Designing a minibinder against a DUF4926 domain

The surface this binder covers is a largely hydrophobic patch of strands, bordered by loops and by the strand at the target's C-terminal end. The target is a DUF4926 domain-containing protein from a Phycisphaerales bacterium, and the 92-residue binder meets it with its third strand and its second and third helices. Every structure and binding effect described here is a computational prediction, with no laboratory measurement behind it.

Target sequence: MLKEHDVVTAIVNVPAEGLLAGDVGAVVHCYPEGDVYEVDFLDEQGRHKCVATLTGQQVMRLNLVSLSA

Starting binder: SREENRELILRFMRLLEMEAEKAKEKKGKKFEVEVHFHEDEEDEEDEYVEIIIRHGGNEHYQEFDYEIIDFFSENEDVYENLVRNLLSLILQ

This is the structural model for those sequences.
């Protein structure tokens, strides 16, 4: 289950949004009735690409954790 | 299959190394990749691959389960897109 600010990658294409699998974004809203989220995707320069409403089955959470002393 | 999955991960590692070499030309940093295959005797679909990326004194963890790896095996251009985007998060 995803939370706001989780970083995710899309694992499906959504042509209507111009979204490609492998695009990376951040969760900006979690719908209260389950596994549906709004995700703000970025282009390769880190600029806004699109916002898509996706299920947890359509994204993969990226576990990029920096460890510092 | 496990052999196909292993080849996909090795290819992912090669793409990461290629992109890291571009970054090294500008910063002189190295990045290292470790891959750990986690098999689950109870349920093969619970198998996953843990990738540890070390760059600039930081460690980054990423897990790919079997379903994701299998998806990428049929969608090669997606795999390259993910590698590029993932590296932009890590190396910038």
């Amino acid at each position: 289950m995803l939370k706001e600010h989780d970083v995710v990658t899309a694992i499906v294409n959504v042509p209507a949004e111009g979204l490609l699998a492998g695009d990376v974004g951040a969760v900006v809203h979690c719908y209260p009735e389950g596994d549906v989220y709004e995700v703000d995707f970025l282009d390769e320069q880190g600029r806004h690409k699109c916002v898509a409403t996706l299920t947890g089955q359509q994204v993969m959470r990226l576990n990029l954790v920096s460890l510092s002393a | 299959s496990r052999e196909e999955n292993r080849e996909l991960i090795l290819r992912f590692m090669r793409l990461l190394e290629m992109e890291a070499e571009k970054a090294k030309e500008k910063k002189g940093k190295k990045f290292e990749v470790e891959v750990h295959f986690h098999e689950d005797e109870e349920d093969e679909e619970d198998e996953y691959v843990e990738i540890i990326i070390r760059h600039g004194g930081n460690e980054h963890y990423q897990e790919f389960d079997y379903e994701i790896i299998d998806f990428f095996s049929e969608n090669e251009d997606v795999y390259e897109n993910l590698v590029r985007n993932l590296l932009s998060l890590i190396l910038q």

In each round a script makes one or more swaps in the parent sequence, the best binder so far, and the result is compared with that parent.

Round 1 is p.Tyr61Ile + p.Ile68Gln + p.Phe72Leu. Binder Tyr61, in strand 3, lies against target Leu67; in helix 2, Ile68 rests on target Met60 and Phe72 has no lasting contact. Predicted affinity is higher, and this becomes the parent sequence. Ile61 touches target Val65 and Leu67 and forms a backbone hydrogen bond with Val65, while Gln68 keeps Met60 and bonds to the backbone of target Arg61. A strand-favoring residue and an added polar bond could both help, though their shares are unknown.

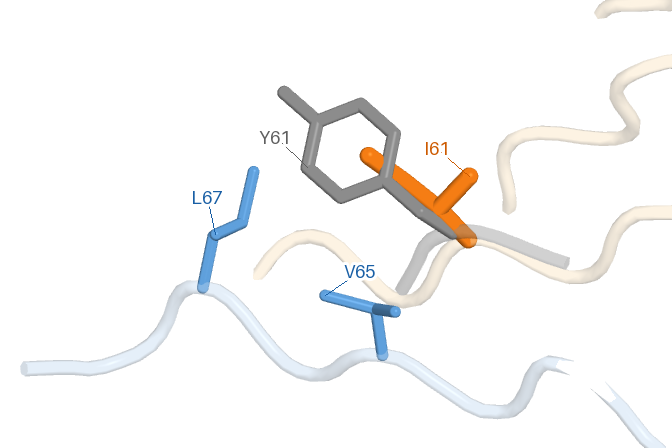
The p.Tyr61Ile swap beside target Val65 and Leu67, with the old binder overlaid on the new pose, the old side chain gray, the new one orange and target residues blue. Each close-up shows one of several predicted models, with close polar atoms joined by dashes; a bond that most other predictions lack is treated as absent in the text.

Round 2 brings p.Glu63Asp + p.Asn81Arg + p.Leu82Met. Binder Glu63 grazes target Asn63. In helix 3, Asn81 touches target Gly22 and hydrogen-bonds to Asp23 and the Ala21 backbone, and Leu82 sits on target Thr9. The trio raises predicted affinity and is kept. Asp63 bonds to target Asn63, and Arg81 retains the Ala21 bond while lying along Leu20 and Gly22. Met82 reaches target Thr9, Gly22 and Leu62, with a backbone bond to Gly22. The longer, flexible helix side chains may cover this loop better.

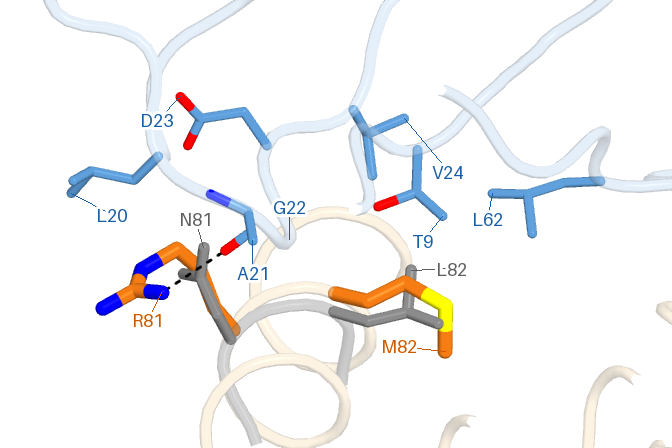
The p.Asn81Arg and p.Leu82Met swaps near target Thr9, Leu20 through Val24, and Leu62.

Round 3 tries p.Gln62Asn + p.Arg81Lys + p.Asn85Lys. Binder Gln62 touches target Leu62 and bonds to the backbone of Asn63 and Leu64, Arg81 holds the target loop around Ala21, and Asn85 bonds to the target's Gly22 backbone beside Val24. Predicted affinity is far lower, so the parent stays. The binder can no longer be placed reliably, leaving no contacts to read. Crowding by a long lysine at 85 is one possibility among several.

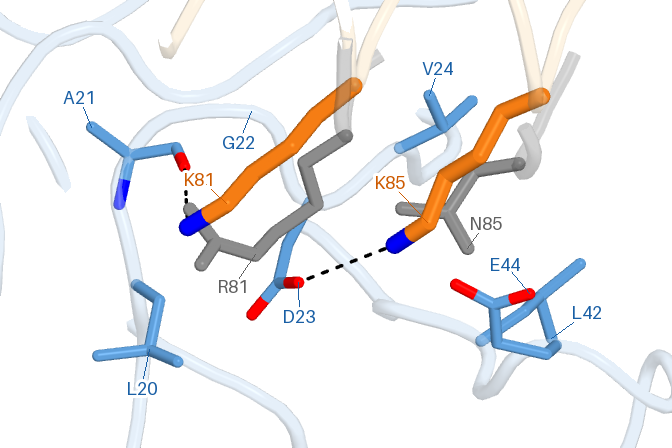
The p.Asn85Lys and p.Arg81Lys swaps with target Leu20 through Val24, Leu42 and Glu44.

In round 4 the swaps are p.Phe64Val + p.Leu86Tyr + p.Ser88Asn. Binder Phe64 brushes target Leu62, Leu86 lightly meets target Val24, Leu62 and Leu64, and Ser88 bonds to the backbone of target Glu44. This version has lower predicted affinity and is dropped. Tyr86 presses on target Leu62 and Leu64, but Val64 and Asn88 lose touch with the target, and hydrogen bonds to target Leu64, Ser66 and Ala69 disappear. Those losses may outweigh anything the ring adds.

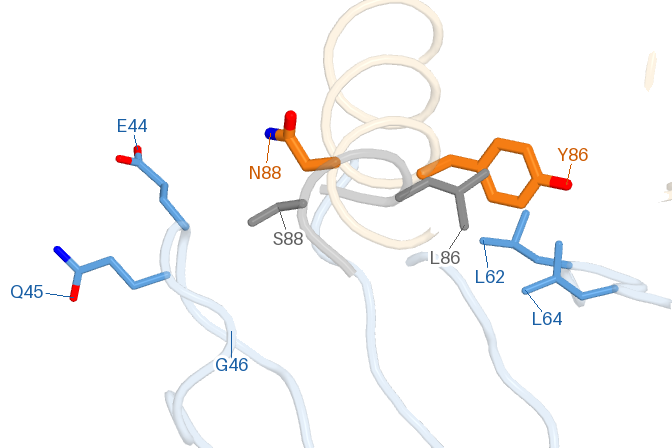
The p.Leu86Tyr and p.Ser88Asn swaps with target Glu44, Gln45, Gly46, Leu62 and Leu64.

Round 5 pairs p.Val78Thr + p.Asn85Gly in helix 3. Binder Val78 leans on target Ala21, and Asn85 still engages target Gly22 and Val24. Predicted affinity comes out higher, and both are carried forward. Thr78 keeps Ala21, Gly85 only skims Val24, and binder Arg81 now contacts target Asp23. Glycine gives up a hydrogen bond and usually weakens a helix, so I suspect the room it frees lets the helix sit better, although Thr78 may contribute.

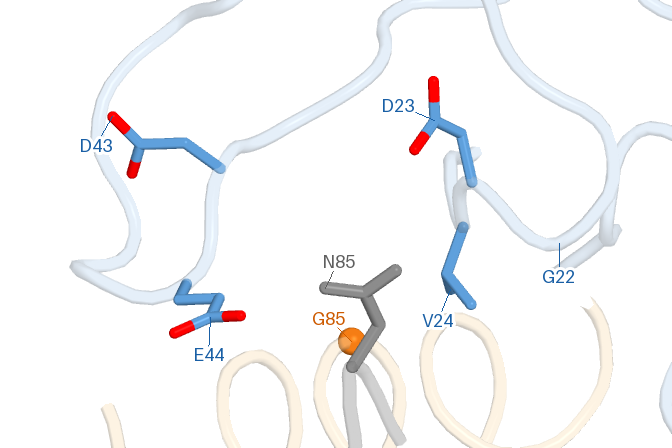
The p.Asn85Gly swap facing target Gly22, Asp23, Val24, Asp43 and Glu44.

Round 6 combines p.Ile61Asn + p.Gln68Phe + p.Leu89Ile. Binder Ile61 pairs with the backbone of target Val65, Gln68 engages target Met60 and Arg61, and Leu89 nestles against target Val7 and Leu42. Predicted affinity falls steeply, and the set is discarded. No dependable arrangement of the complex emerges. Asparagine is a poor strand former, phenylalanine cannot make glutamine's side-chain bond, and isoleucine branches closer to the helix than leucine; any could matter.

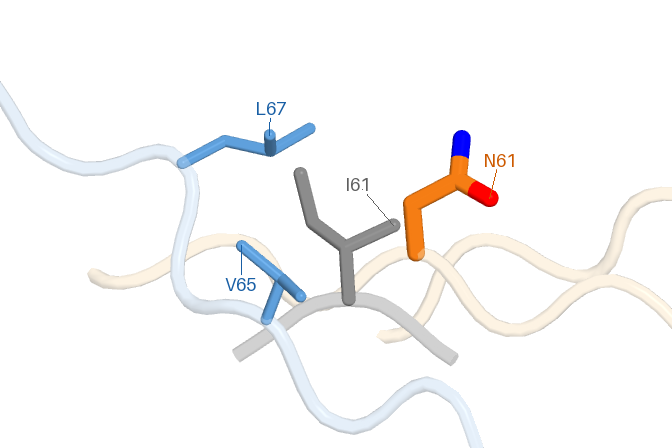
The p.Ile61Asn swap next to target Val65 and Leu67.

Round 7 makes a single swap, p.Glu59Val, where strand 3 of the binder forms a backbone hydrogen bond with target Leu67. Predicted affinity is essentially unchanged, and the parent stands. Val59 makes the same bond, which plausibly explains the indifference, since that bond uses no side-chain atoms.

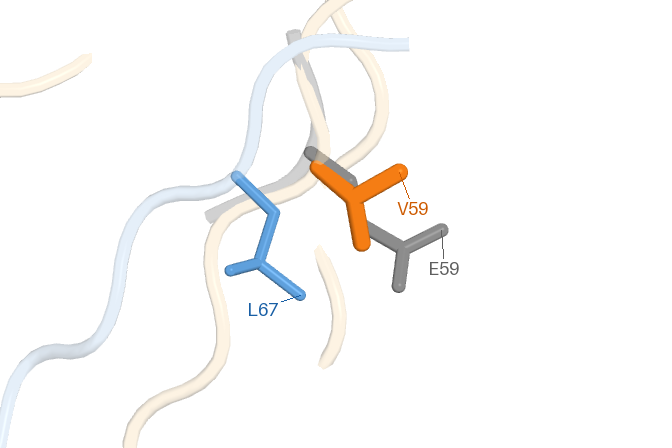
The p.Glu59Val swap beside target Leu67.

Round 8 applies p.Glu59Val + p.Tyr66Met. Binder Glu59 has its backbone bond to target Leu67, while Tyr66, in helix 2, makes no regular contact with the target. Together they give higher predicted affinity and enter the parent sequence. Val59 keeps the bond and Met66 also stays clear of the target. Since Val59 alone was neutral, Met66 or the combination seems responsible, but the contacts don't show how.

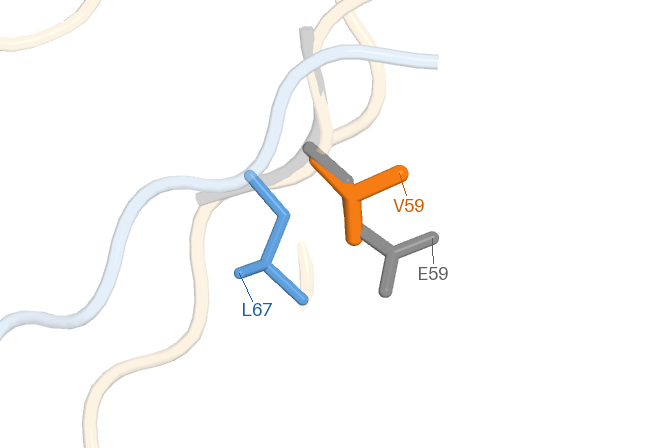
The p.Glu59Val swap and target Leu67.

For round 9, the edit is p.Val59Ile + p.Phe71His. Binder Val59 pairs with target Leu67, and Phe71, in helix 2, lies across target Ile11 and Met60. Predicted affinity is lower, and neither is retained. Both new residues keep the old partners. Histidine is smaller and more polar than phenylalanine, so it may suit those greasy side chains less well.

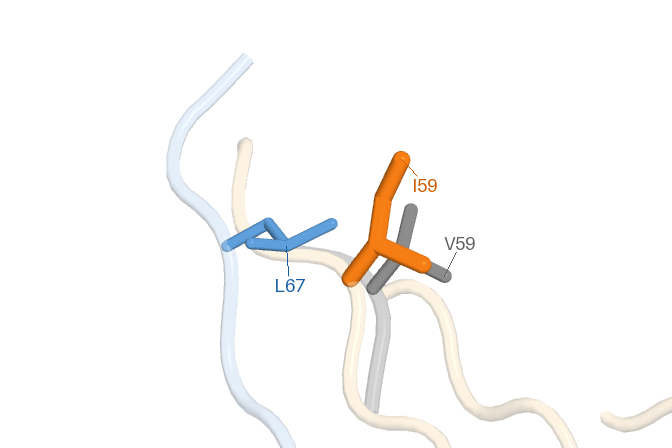
The p.Val59Ile swap alongside target Leu67.

Round 10 introduces p.Lys27Ala + p.His60Leu + p.Leu86Arg. Binder Lys27, in helix 1, just reaches target Gln45, His60 hydrogen-bonds to target Ser66, and Leu86 rests on target Leu64. The result is a much lower predicted affinity, so the parent is retained. Ala27 is out of contact, Leu60 trades the Ser66 bond for contact with target Leu64, and Arg86 lies on that same leucine, which binder Ile90 no longer touches. A lost hydrogen bond and a charge on a hydrophobic patch are both plausible costs.

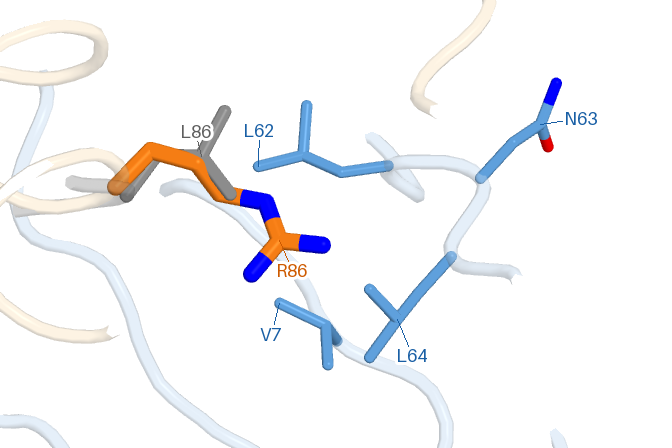
The p.Leu86Arg swap among target Val7, Leu62, Asn63 and Leu64.

Round 11 takes p.Val59Ile by itself, at the binder residue whose backbone pairs with target Leu67. Predicted affinity hardly moves, and Val59 stays. The bond survives with isoleucine, so this position appears tolerant, and His71 becomes the likely cause of the loss in round 9.

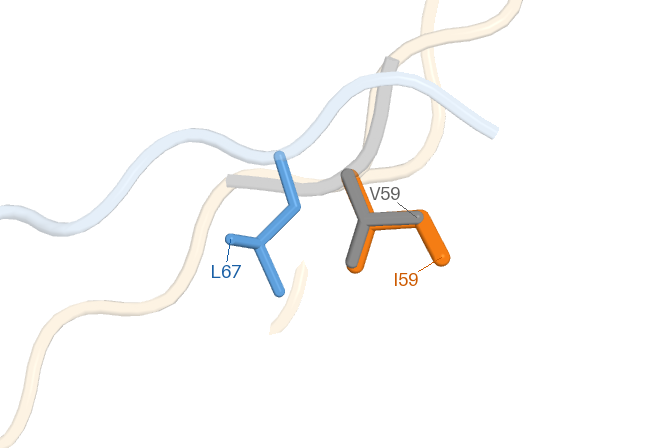
The p.Val59Ile swap with target Leu67.

Round 12 is p.Phe71Val + p.Arg84Tyr. Binder Phe71 covers target Ile11 and Met60, and Arg84 forms a salt bridge with target Glu44. Predicted affinity drops a long way, and the pair is set aside. Val71 still reaches both partners, though with a much smaller side chain, and Tyr84 touches Glu44 without a charge to pair with it. Either change could account for the drop.

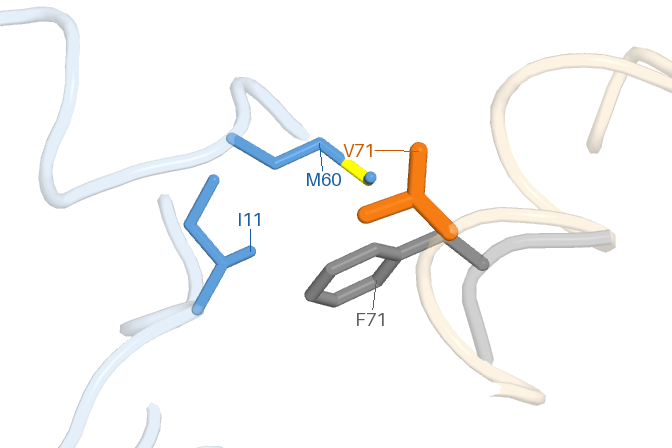
The p.Phe71Val swap against target Ile11 and Met60.

Round 13 tests p.Asp63Glu + p.Gly85Phe + p.Ile90Ser. Binder Asp63 and Gly85 make only glancing contact with target Asn63 and Val24, respectively, while Ile90 sits on target Leu64. With these swaps predicted affinity is far lower, and the parent holds. The binder's position becomes too uncertain to assign contacts. A ring at 85 may not fit, as suspected for lysine, and serine removes a hydrophobic partner for target Leu64.

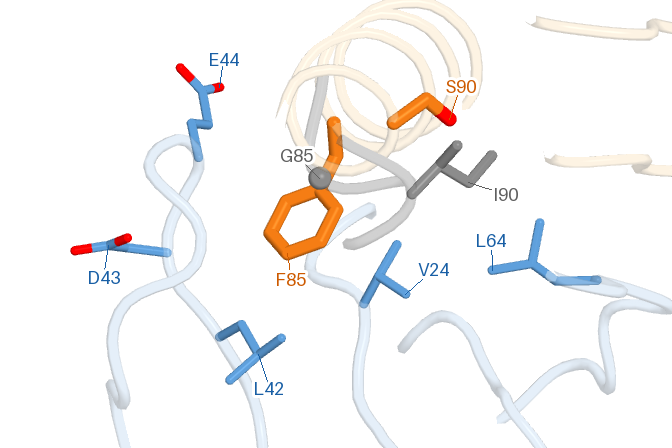
The p.Gly85Phe and p.Ile90Ser swaps with target Val24, Leu42, Asp43, Glu44 and Leu64.

Round 14 changes one residue, p.Gln62Val. The binder's glutamine hydrogen-bonds to the backbone of target Leu64. Predicted affinity rises, and the swap is adopted. Val62 sits against Leu64, which binder Ile90 lets go, and binder Asp63 gains a backbone bond with target Asn63. Valine favors strands and suits a leucine neighbor, so it probably helps extend the pairing between the chains.

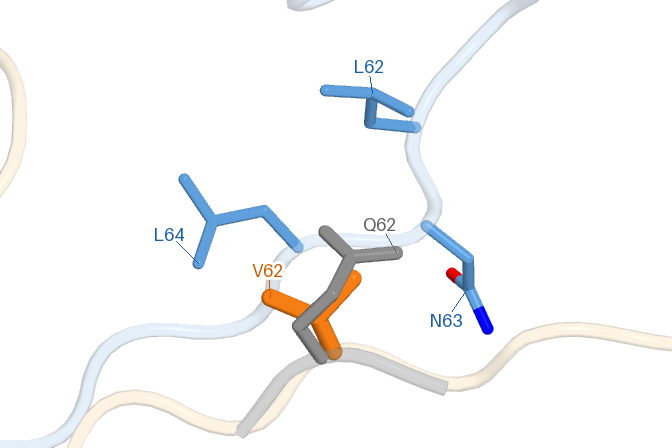
The p.Gln62Val swap near target Leu62, Asn63 and Leu64.

Round 15 looks at p.Leu86Ala. Binder Leu86 is in light contact with target Val24, Leu62 and Leu64. The swap lowers predicted affinity and is left out. Ala86 skims Val24 and Leu62 but misses Leu64, and binder Phe71 loses target Met60. Leucine seems to fill useful space despite its light touch, with a size and hydrophobic character that alanine, tyrosine and arginine each fail to match.

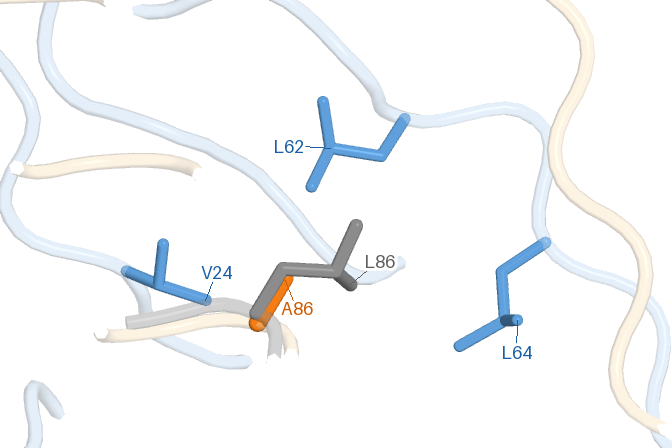
The p.Leu86Ala swap with target Val24, Leu62 and Leu64.

Round 16 moves to helix 1 with p.Arg6Lys + p.Glu19Phe + p.Lys27Leu. Binder Arg6 and Glu19 have no persistent partners on the target, and Lys27 grazes target Glu44. Predicted affinity is higher, and all three join the parent sequence. The new residues are no more engaged than the old, though binder Ile90 regains target Leu64. The contacts offer little explanation, and the effect may act through the binder's own fold.

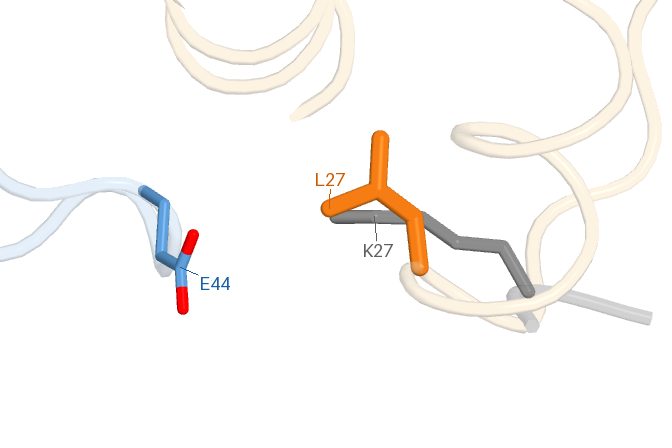
The p.Lys27Leu swap near target Glu44.

Round 17 groups p.Gly57Pro + p.Phe71Lys + p.Ile90Leu. Binder Gly57, in the loop before strand 3, makes a backbone bond with target Ala69, Phe71 spans target Ile11 and Met60, and Ile90 meets target Leu64. Predicted affinity is lower, so the parent remains. Each replacement keeps those partners. Lysine on the hydrophobic Ile11 and Met60 is a reasonable suspect, in line with histidine and valine at 71, but the other swaps cannot be cleared.

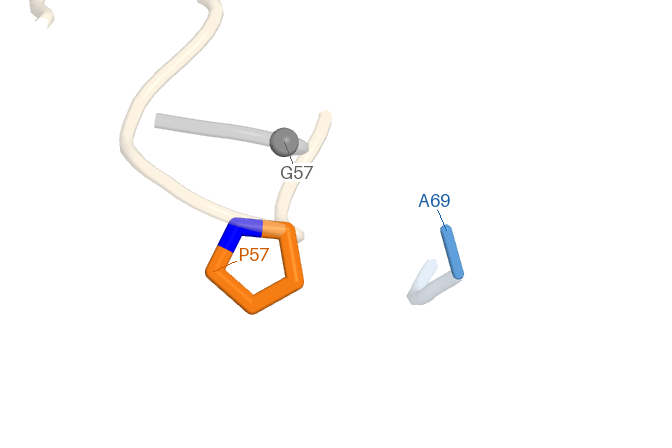
The p.Gly57Pro swap beside target Ala69.

Round 18 is p.Ile61Val, at the binder residue whose backbone bonds to target Val65. Predicted affinity stays about level, and Ile61 is kept. Val61 preserves the bond, suggesting that either of these branched, strand-favoring side chains serves here.

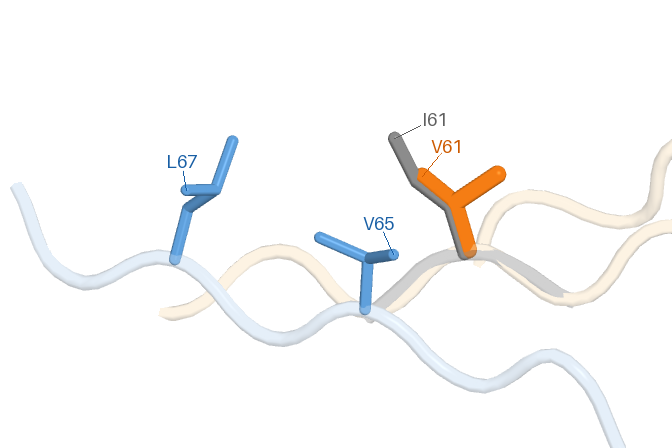
The p.Ile61Val swap with target Val65 and Leu67.

The best design is the one from round 16, with far higher predicted affinity than the start and a confidently modelled interface. It carries the swaps from rounds 1, 2, 5, 8, 14 and 16.

Final binder: SREENKELILRFMRLLEMFAEKAKEKLGKKFEVEVHFHEDEEDEEDEYVEIIIRHGGNVHIVDFDMEQIDFLSENEDTYERMVRGLLSLILQ

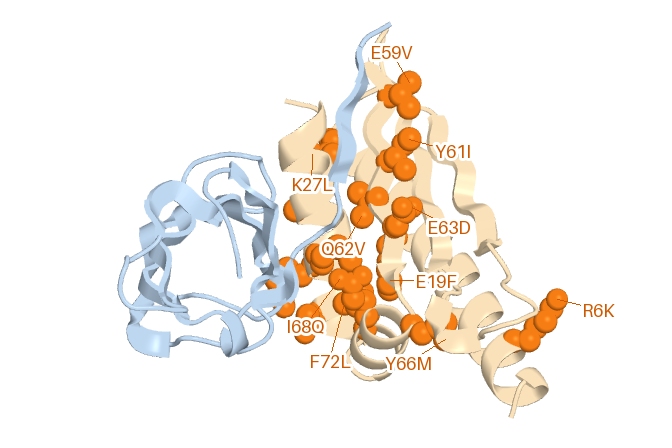
The whole final complex, with the target pale blue, the binder pale orange and side chains that differ from the start as orange spheres.

The predictions favor a binder that pairs a strand with the target's C-terminal stretch. Binder positions 57, 59, 61 and 63 make backbone bonds to target Ala69, Leu67, Val65 and Asn63, supported by bonds from binder Asn58 and His60 to target Ser68 and Ser66. Position 59 is tolerant, 61 takes isoleucine or valine, and 62 does better with valine against target Leu64 than with glutamine.

From the helices, they favor hydrophobic cover: binder Phe71 over target Ile11 and Met60, Met82 on target Thr9 and Leu62, Leu86 and Ile90 near target Leu64, and Leu89 on target Val7 and Leu42. Around these sit polar partners, with binder Gln68 and Arg81 bonding to the backbone of target Arg61 and Ala21, and binder Arg84 and Ser88 engaging target Glu44. Position 85 seems best kept very small. The changes to avoid are bulk at 85, a smaller or polar residue at 71, trimming or charging 86, and giving up the bonds at 60 or 84, though most of these warnings rest on swaps made in groups.